# Side-chain edits in a minibinder against a pyridoxamine 5'-phosphate oxidase domain protein

The site posed a problem of mixed chemistry: a binder had to cover nonpolar side chains on a set of β-strands while accommodating nearby backbone polar groups and charged residues. The target was a pyridoxamine 5'-phosphate oxidase N-terminal domain-containing protein from Actinomycetes, and the binder was a 72-residue minibinder. All structures and outcomes are computational predictions, and no effect on binding was measured experimentally.

Target sequence: MEPLTPQARELLAGPNFAIVATTNADGSLQQTVVWAKERDGEIVFSSNTSRAKTRNLERDPNVSVLVIDRENGYRYSSIRGTARVEEAGANELIDELSHDYDGRPWPEEQPWKPRSTIVVTPARIIEH

Starting binder: QDPLEFLLSMDFESPEEFFQMVMAIVLLQFPDLSSEEAQERFRELRQKAAKAWRRRNGEEVPEVEVEFDIDQ

This is the structural model for those sequences.
């Protein structure tokens, strides 16, 4: 178990994109770009329950999150860990992320789809 | 530095990190990740770097499914 480093915390505190990699049922990789932030030493991002990454993580909690400095592409934190899915607070989180990244509240276009918070506990970090 | 040379110089522990960095580089070059230019660049980088990875490590990289929109 390796905690978030100072650089990883800094990158997660800014509006830098995170690339999340999960494993599909057939063993192939699935990748998406998300807004993410730190919460109490863990990485949090929002997803609705119908998204492939949510289903993948419920089956196989191993996850990789790469955060790259949007102003210096040579600066990145590659974070491997395990994910859990939380239902509480998910609407608040996406709203917080929307403010952090876009400067506005989240304009929910699919309110009929439930949201989850994905929480990643870091285990191993490689940085540049 | 050339993005391909940078990718090949990195000490990746797994194919996941490799493909994540490929996508990150494309995202930094093309803000609209869904654009045709961004997708062509991703395929180009992936193909070239996968060949070098196989030569260097003796392993095939797994197939990756990529969503080219920011996923919320």
């Amino acid at each position: 178990m390796e905690p978030l480093t100072p650089q990883a915390r800094e990158l997660l505190a800014g509006p830098n994109f995170a690339i999340v990699a999960t494993t599909n049922a057939d063993g192939s990789l699935q990748q998406t770009v998300v807004w993410a932030k730190e919460r109490d030493g863990e990485i949090v991002f929002s997803s609705n329950t119908s998204r492939a990454k949510t289903r993948n993580l419920e089956r196989d909690p191993n996850v990789s999150v790469l955060v790259i400095d949007r102003e210096n592409g040579y600066r990145y934190s590659s974070i491997r860990g395990t994910a859990r899915v939380e239902e509480a607070g998910a609407n608040e989180l996406i709203d917080e992320l929307s403010h952090d990244y876009d400067g506005r509240p989240w304009p929910e276009e699919q309110p009929w789809k439930p949201r989850s918070t994905i929480v990643v506990t870091p285990a191993r970090i490689i940085e540049h | 530095q050339d993005p391909l040379e940078f990718l090949l110089s990195m000490d990746f522990e797994s194919p996941e990190e490799f493909f994540q960095m490929v996508m990150a580089i494309v995202l930094l070059q093309f803000p609209d990740l869904s654009s045709e230019e961004a997708q062509e660049r991703f395929r180009e980088l992936r193909q070239k770097a996968a060949k070098a990875w196989r030569r260097r490590n003796g392993e095939e990289v797994p197939e990756v499914e990529v969503e080219f929109d920011i996923d919320q």

In the starting complex, the binder's second helix lay across target I19, L66 and I68, and its strand paired with the backbone of target L29 and Q31. All edits were made in the binder, and each design was compared with the template, the best design up to that point.

## 1. M10Q+E63R

M10Q+E63R scored above the starting binder and became the template. In a binder loop, Q10 kept methionine's packing against target Y76 and added a hydrogen bond to it. Just before the binder's strand, R63 retained the backbone hydrogen bond to target L29 and formed a salt bridge with target D26, replacing a like charge with an opposite one. Either edit could have supplied the gain.

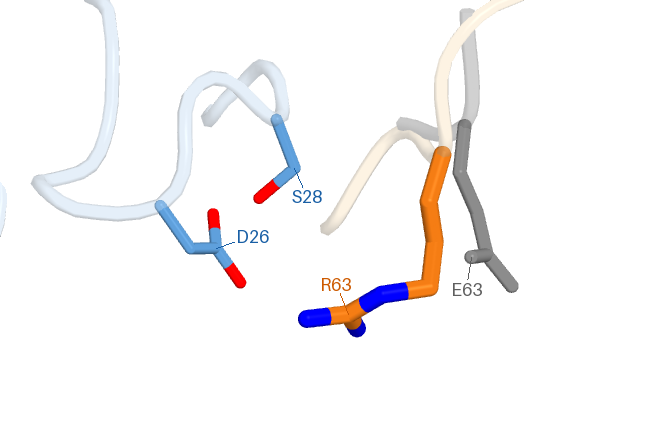
E63R beside target D26 and S28, with the old side chain in gray, the new one in orange and target residues in blue. These views use one predicted model apiece and draw its polar contacts as dashes; a bond that most other predictions lack is treated as absent in the text.

## 2. Q1M+R63A

Q1M+R63A was predicted to be harmless but no improvement, so the template stayed. N-terminal M1 packed against target Y74, as glutamine had, and made a backbone hydrogen bond to it. A63 lost the salt bridge to target D26 but kept the backbone bond to target L29. The salt bridge therefore appeared dispensable, unless Q1M offset its loss.

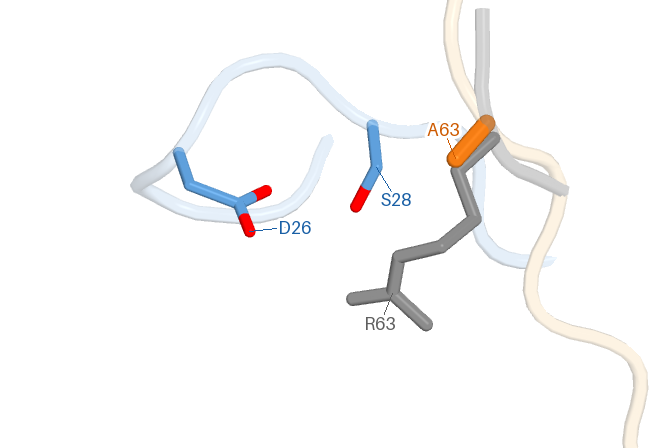
R63A with target D26 and S28.

## 3. Q20L

Q20L was predicted to stabilize the complex and was carried forward. In the second helix, glutamine had hydrogen-bonded to target I19 and S64 while packing against target A21 and L66. Leucine gave up those bonds and extended the packing to target V20, Q31 and V65. This largely nonpolar patch probably favored a hydrocarbon side chain over an amide, which is costly to strip of water.

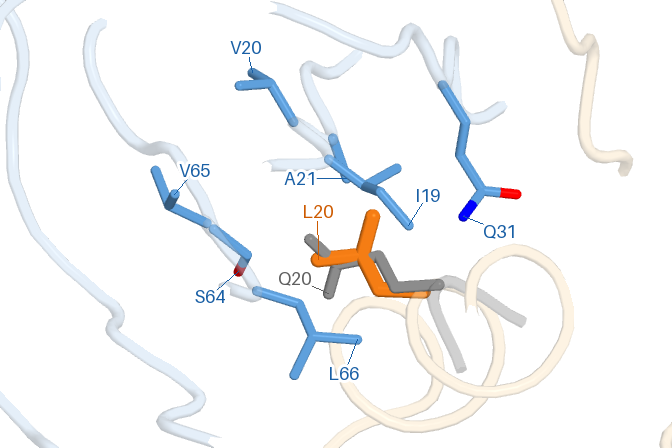
Q20L among target I19, V20, A21, Q31, S64, V65 and L66.

## 4. F19Y

F19Y scored below the template and was dropped. Phenylalanine, in the second helix, had made a backbone hydrogen bond to target Q31, whereas tyrosine only grazed that residue. The added hydroxyl found no target partner and may have shifted the helix; binder F6 also lost contact with target Y76.

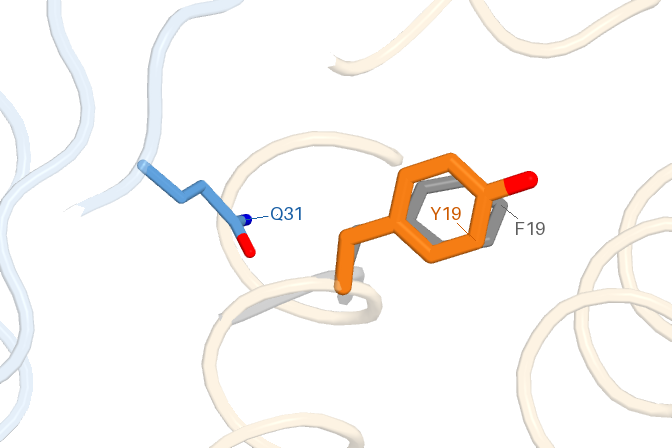
F19Y next to target Q31.

## 5. L28V

L28V scored level with the template and was not kept. Leucine, late in the second helix, had touched target F17, I68, R70 and G73, and the shorter valine reached only I68 and G73. Binder P31 picked up contact with target F17, which may have compensated.

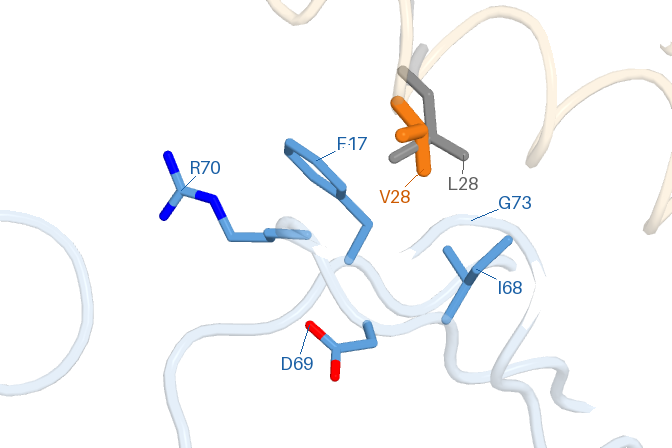
L28V with target F17, I68, D69, R70 and G73.

## 6. L27I+R63G

L27I+R63G was predicted to be harmful and was discarded. I27 kept leucine's contacts with target F17 and V33 and added target I19. G63 retained the backbone bond to target L29 but lost the side-chain interactions with target D26 and S28. Since alanine had been tolerated at 63, glycine's flexibility or isoleucine's β-branching within a helix seemed likelier causes than the missing charge, but the edits were not separated.

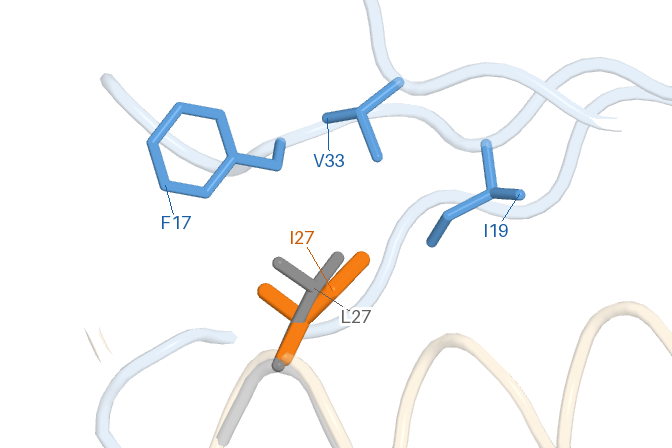
L27I against target F17, I19 and V33.

## 7. R63K

With R63K the score was essentially unchanged, and arginine stayed. Lysine still touched target S28 and bonded to target L29 through its backbone, but lost the salt bridge to target D26 and the hydrogen bond to S28. These side-chain bonds apparently contributed little.

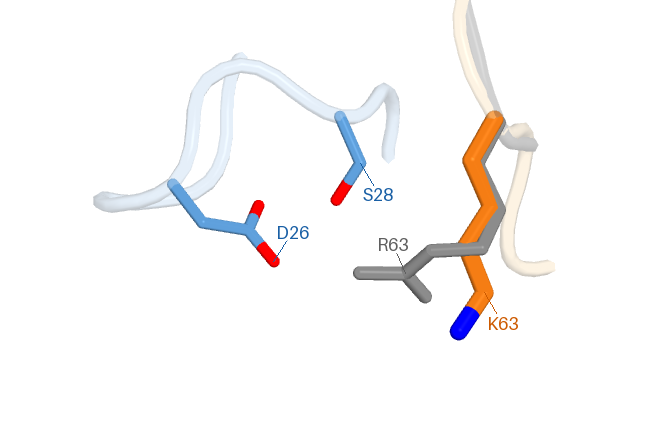
R63K near target D26 and S28.

## 8. D11F+V66S

D11F+V66S scored far below the template and was set aside. Binder loop residue 11 made only marginal contact with target I126 before and after, while S66, in the strand, turned a marginal contact with target Q31 into a hydrogen bond. These contacts did not explain the large drop. An exposed phenylalanine or the loss of strand-favoring valine could have disturbed the binder's own structure.

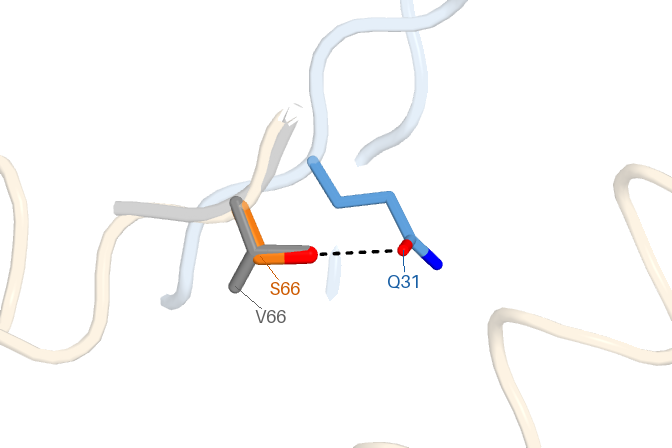
V66S beside target Q31.

## 9. S14T

S14T was predicted to be helpful and entered the template. In the loop preceding the second helix, serine had only brushed target R80, whereas threonine packed against it. The extra methyl group plausibly supplied a small nonpolar contact with the arginine while leaving a hydroxyl in place.

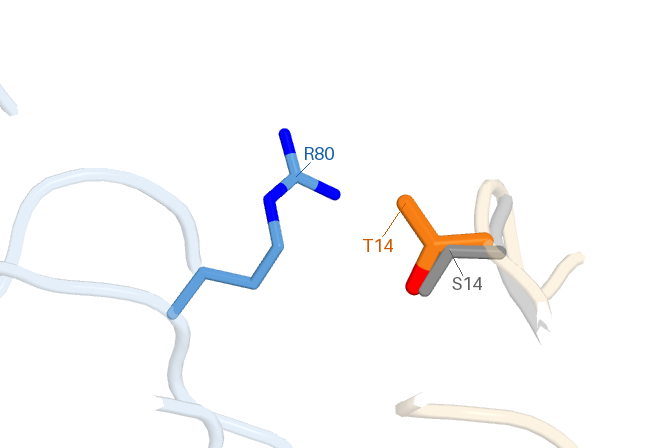
S14T against target R80.

## 10. A24I

A24I was predicted to destabilize the complex strongly and was rejected. Alanine, midway along the second helix, had packed against target I68, and isoleucine also reached target L66. However, binder E17, L20 and M21 lost packing against target R80, V20 and I68, respectively. The space probably suited only a small side chain, so that the added bulk displaced the helix.

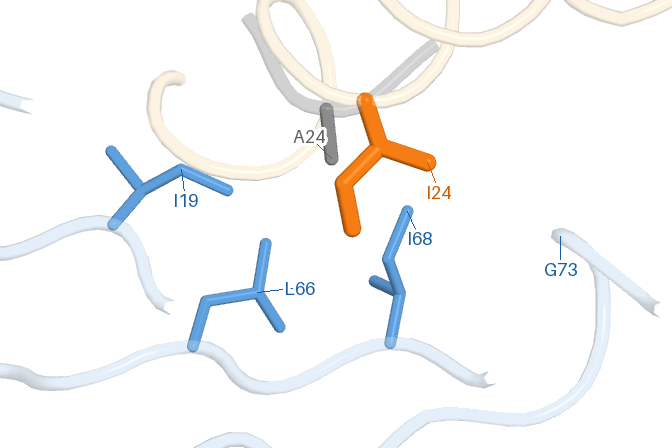
A24I with target I19, L66, I68 and G73.

## 11. V66M

V66M was predicted to be harmless, without benefit, and the template was retained. Like valine, methionine made only glancing contact with target Q31. This strand position seemed to accept a longer nonpolar side chain while contributing little directly to the interface.

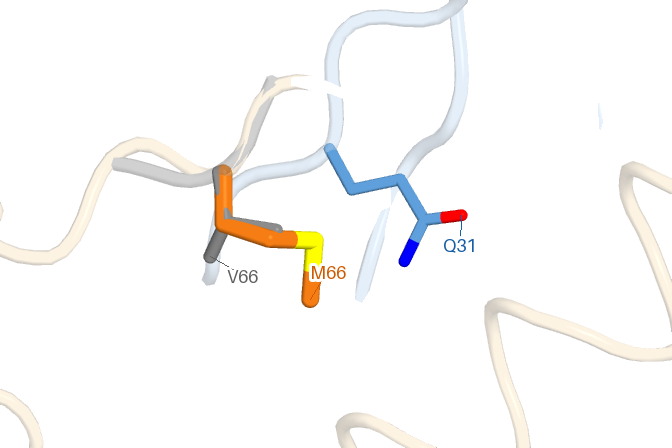
V66M next to target Q31.

## 12. L20Q+D69E

L20Q+D69E scored below the template and was not adopted. Q20 regained its hydrogen bonds to target I19 and S64 but surrendered the packing against target V20, Q31 and V65. Binder loop residue D69 had no consistent target contact, and glutamate merely grazed target V33. Given design 3, the return to glutamine was the likelier cause, although D69E may have contributed.

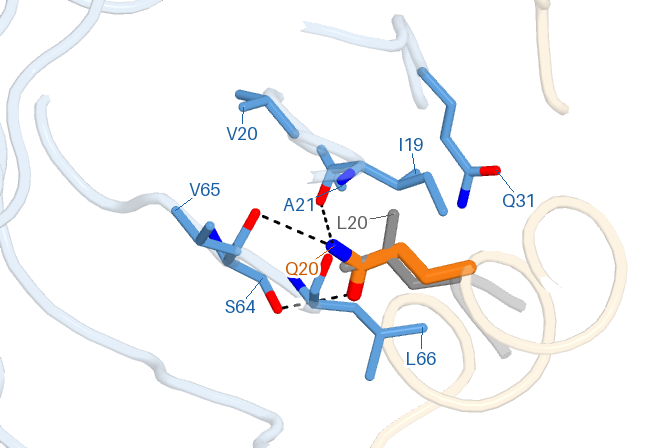
L20Q among target I19, V20, A21, Q31, S64, V65 and L66.

## 13. F12P+R63K

F12P+R63K was predicted to be very harmful and was discarded. F12 had packed against target Y76 and S78 from its loop, and proline made no lasting contact. Binder M21 also lost its packing against target L66 and I68, and K63 again lacked the salt bridge to target D26. Because R63K alone had been neutral, F12P was probably responsible, through loss of the aromatic ring, restriction of the loop backbone or both.

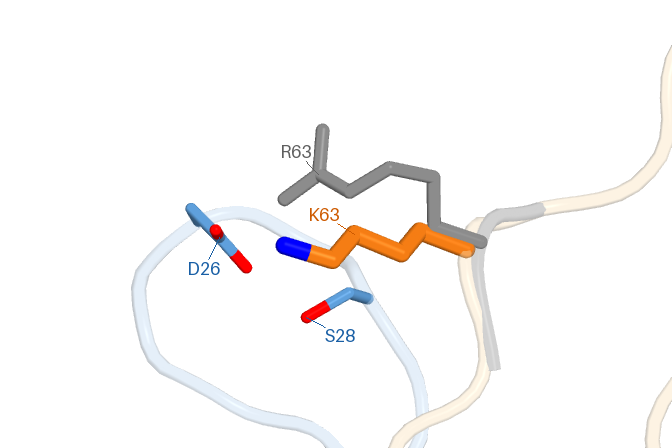
R63K with target D26 and S28.

## 14. L27A

L27A was predicted to destabilize the complex, so leucine stayed. From the second helix, leucine had spanned target F17, I19 and V33, but alanine touched only F17. Truncation presumably left part of this hydrophobic patch uncovered.

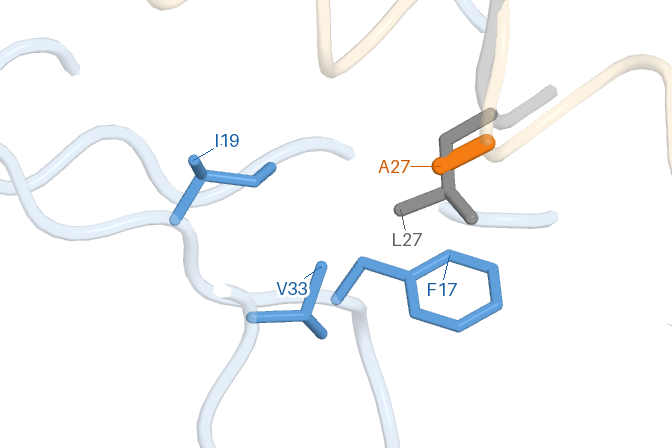
L27A facing target F17, I19 and V33.

## 15. E16A+M21L

E16A+M21L scored above the template and replaced it. Both edits lay in the second helix. A16 packed against target L29 as glutamate had, and L21 kept methionine's contacts with target L66 and Y76 but lost target I68. No new contact accounted for the gain. Removing a charge beside a nonpolar residue, alanine's preference for helices or leucine's lower flexibility could each have helped, and neither edit was tested alone.

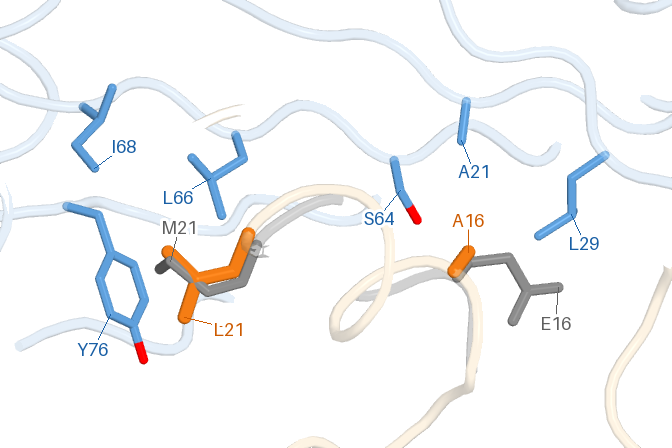
M21L and E16A with target A21, L29, S64, L66, I68 and Y76.

## 16. L28V

L28V scored below the template and was dropped. Valine kept leucine's contacts with target I68 and R70 and added target G73, but binder T14 and E17 lost packing against target R80, and binder M23 against target T32. The same edit had been neutral in design 5, so its cost apparently depended on the intervening edits, perhaps through the seating of the helix.

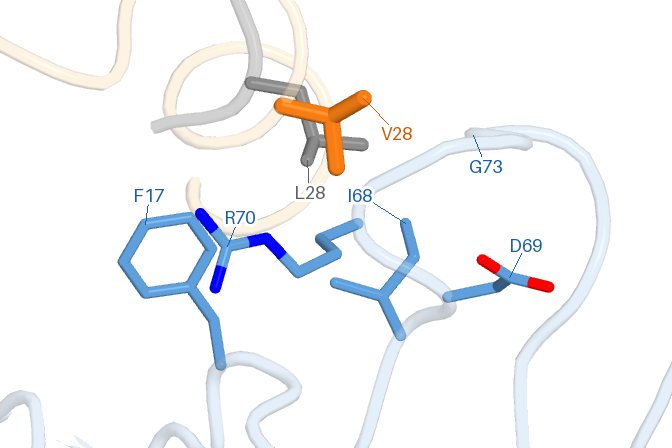
L28V near target F17, I68, D69, R70 and G73.

## The best design

Design 15, carrying M10Q+S14T+E16A+Q20L+M21L+E63R, was the best overall. It scored far above the starting binder, and its interface was predicted with confidence.

Final binder: QDPLEFLLSQDFETPAEFFLLVMAIVLLQFPDLSSEEAQERFRELRQKAAKAWRRRNGEEVPRVEVEFDIDQ

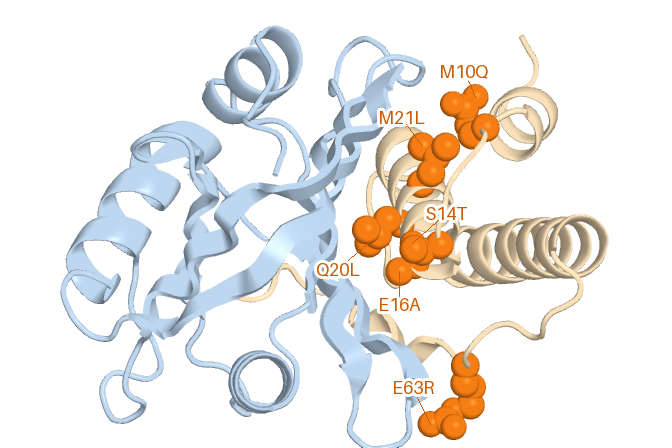
The final complex, with the target in pale blue, the binder in pale orange and side chains that differ from the start as orange spheres.

## What the predictions favored

The predictions favored a closely fitted nonpolar face on the binder's second helix. This meant leucine at 20 over target I19, A21 and L66, a small alanine at 24 against target I68, and leucine at 27 across target F17 and V33. Phenylalanine was preferred to tyrosine at 19, leucine was the safer choice at 28, and A16 and L21 were favored as a pair.

In the preceding loop, the favored arrangement placed T14 against target R80 and kept F12, with Q10, against target Y76. Binder residues 63, 65 and 67 maintained backbone hydrogen bonds to target L29 and Q31. Position 63 tolerated arginine, lysine or, alongside Q1M, alanine, and position 66 accepted valine or methionine.

The changes to avoid were added bulk at 24, truncation at 27, a polar amide at 20 and, probably, proline at 12. D11F+V66S and L27I+R63G were disfavored as pairs. An extra contact or hydrogen bond at the edited residue did not by itself signal stronger predicted binding.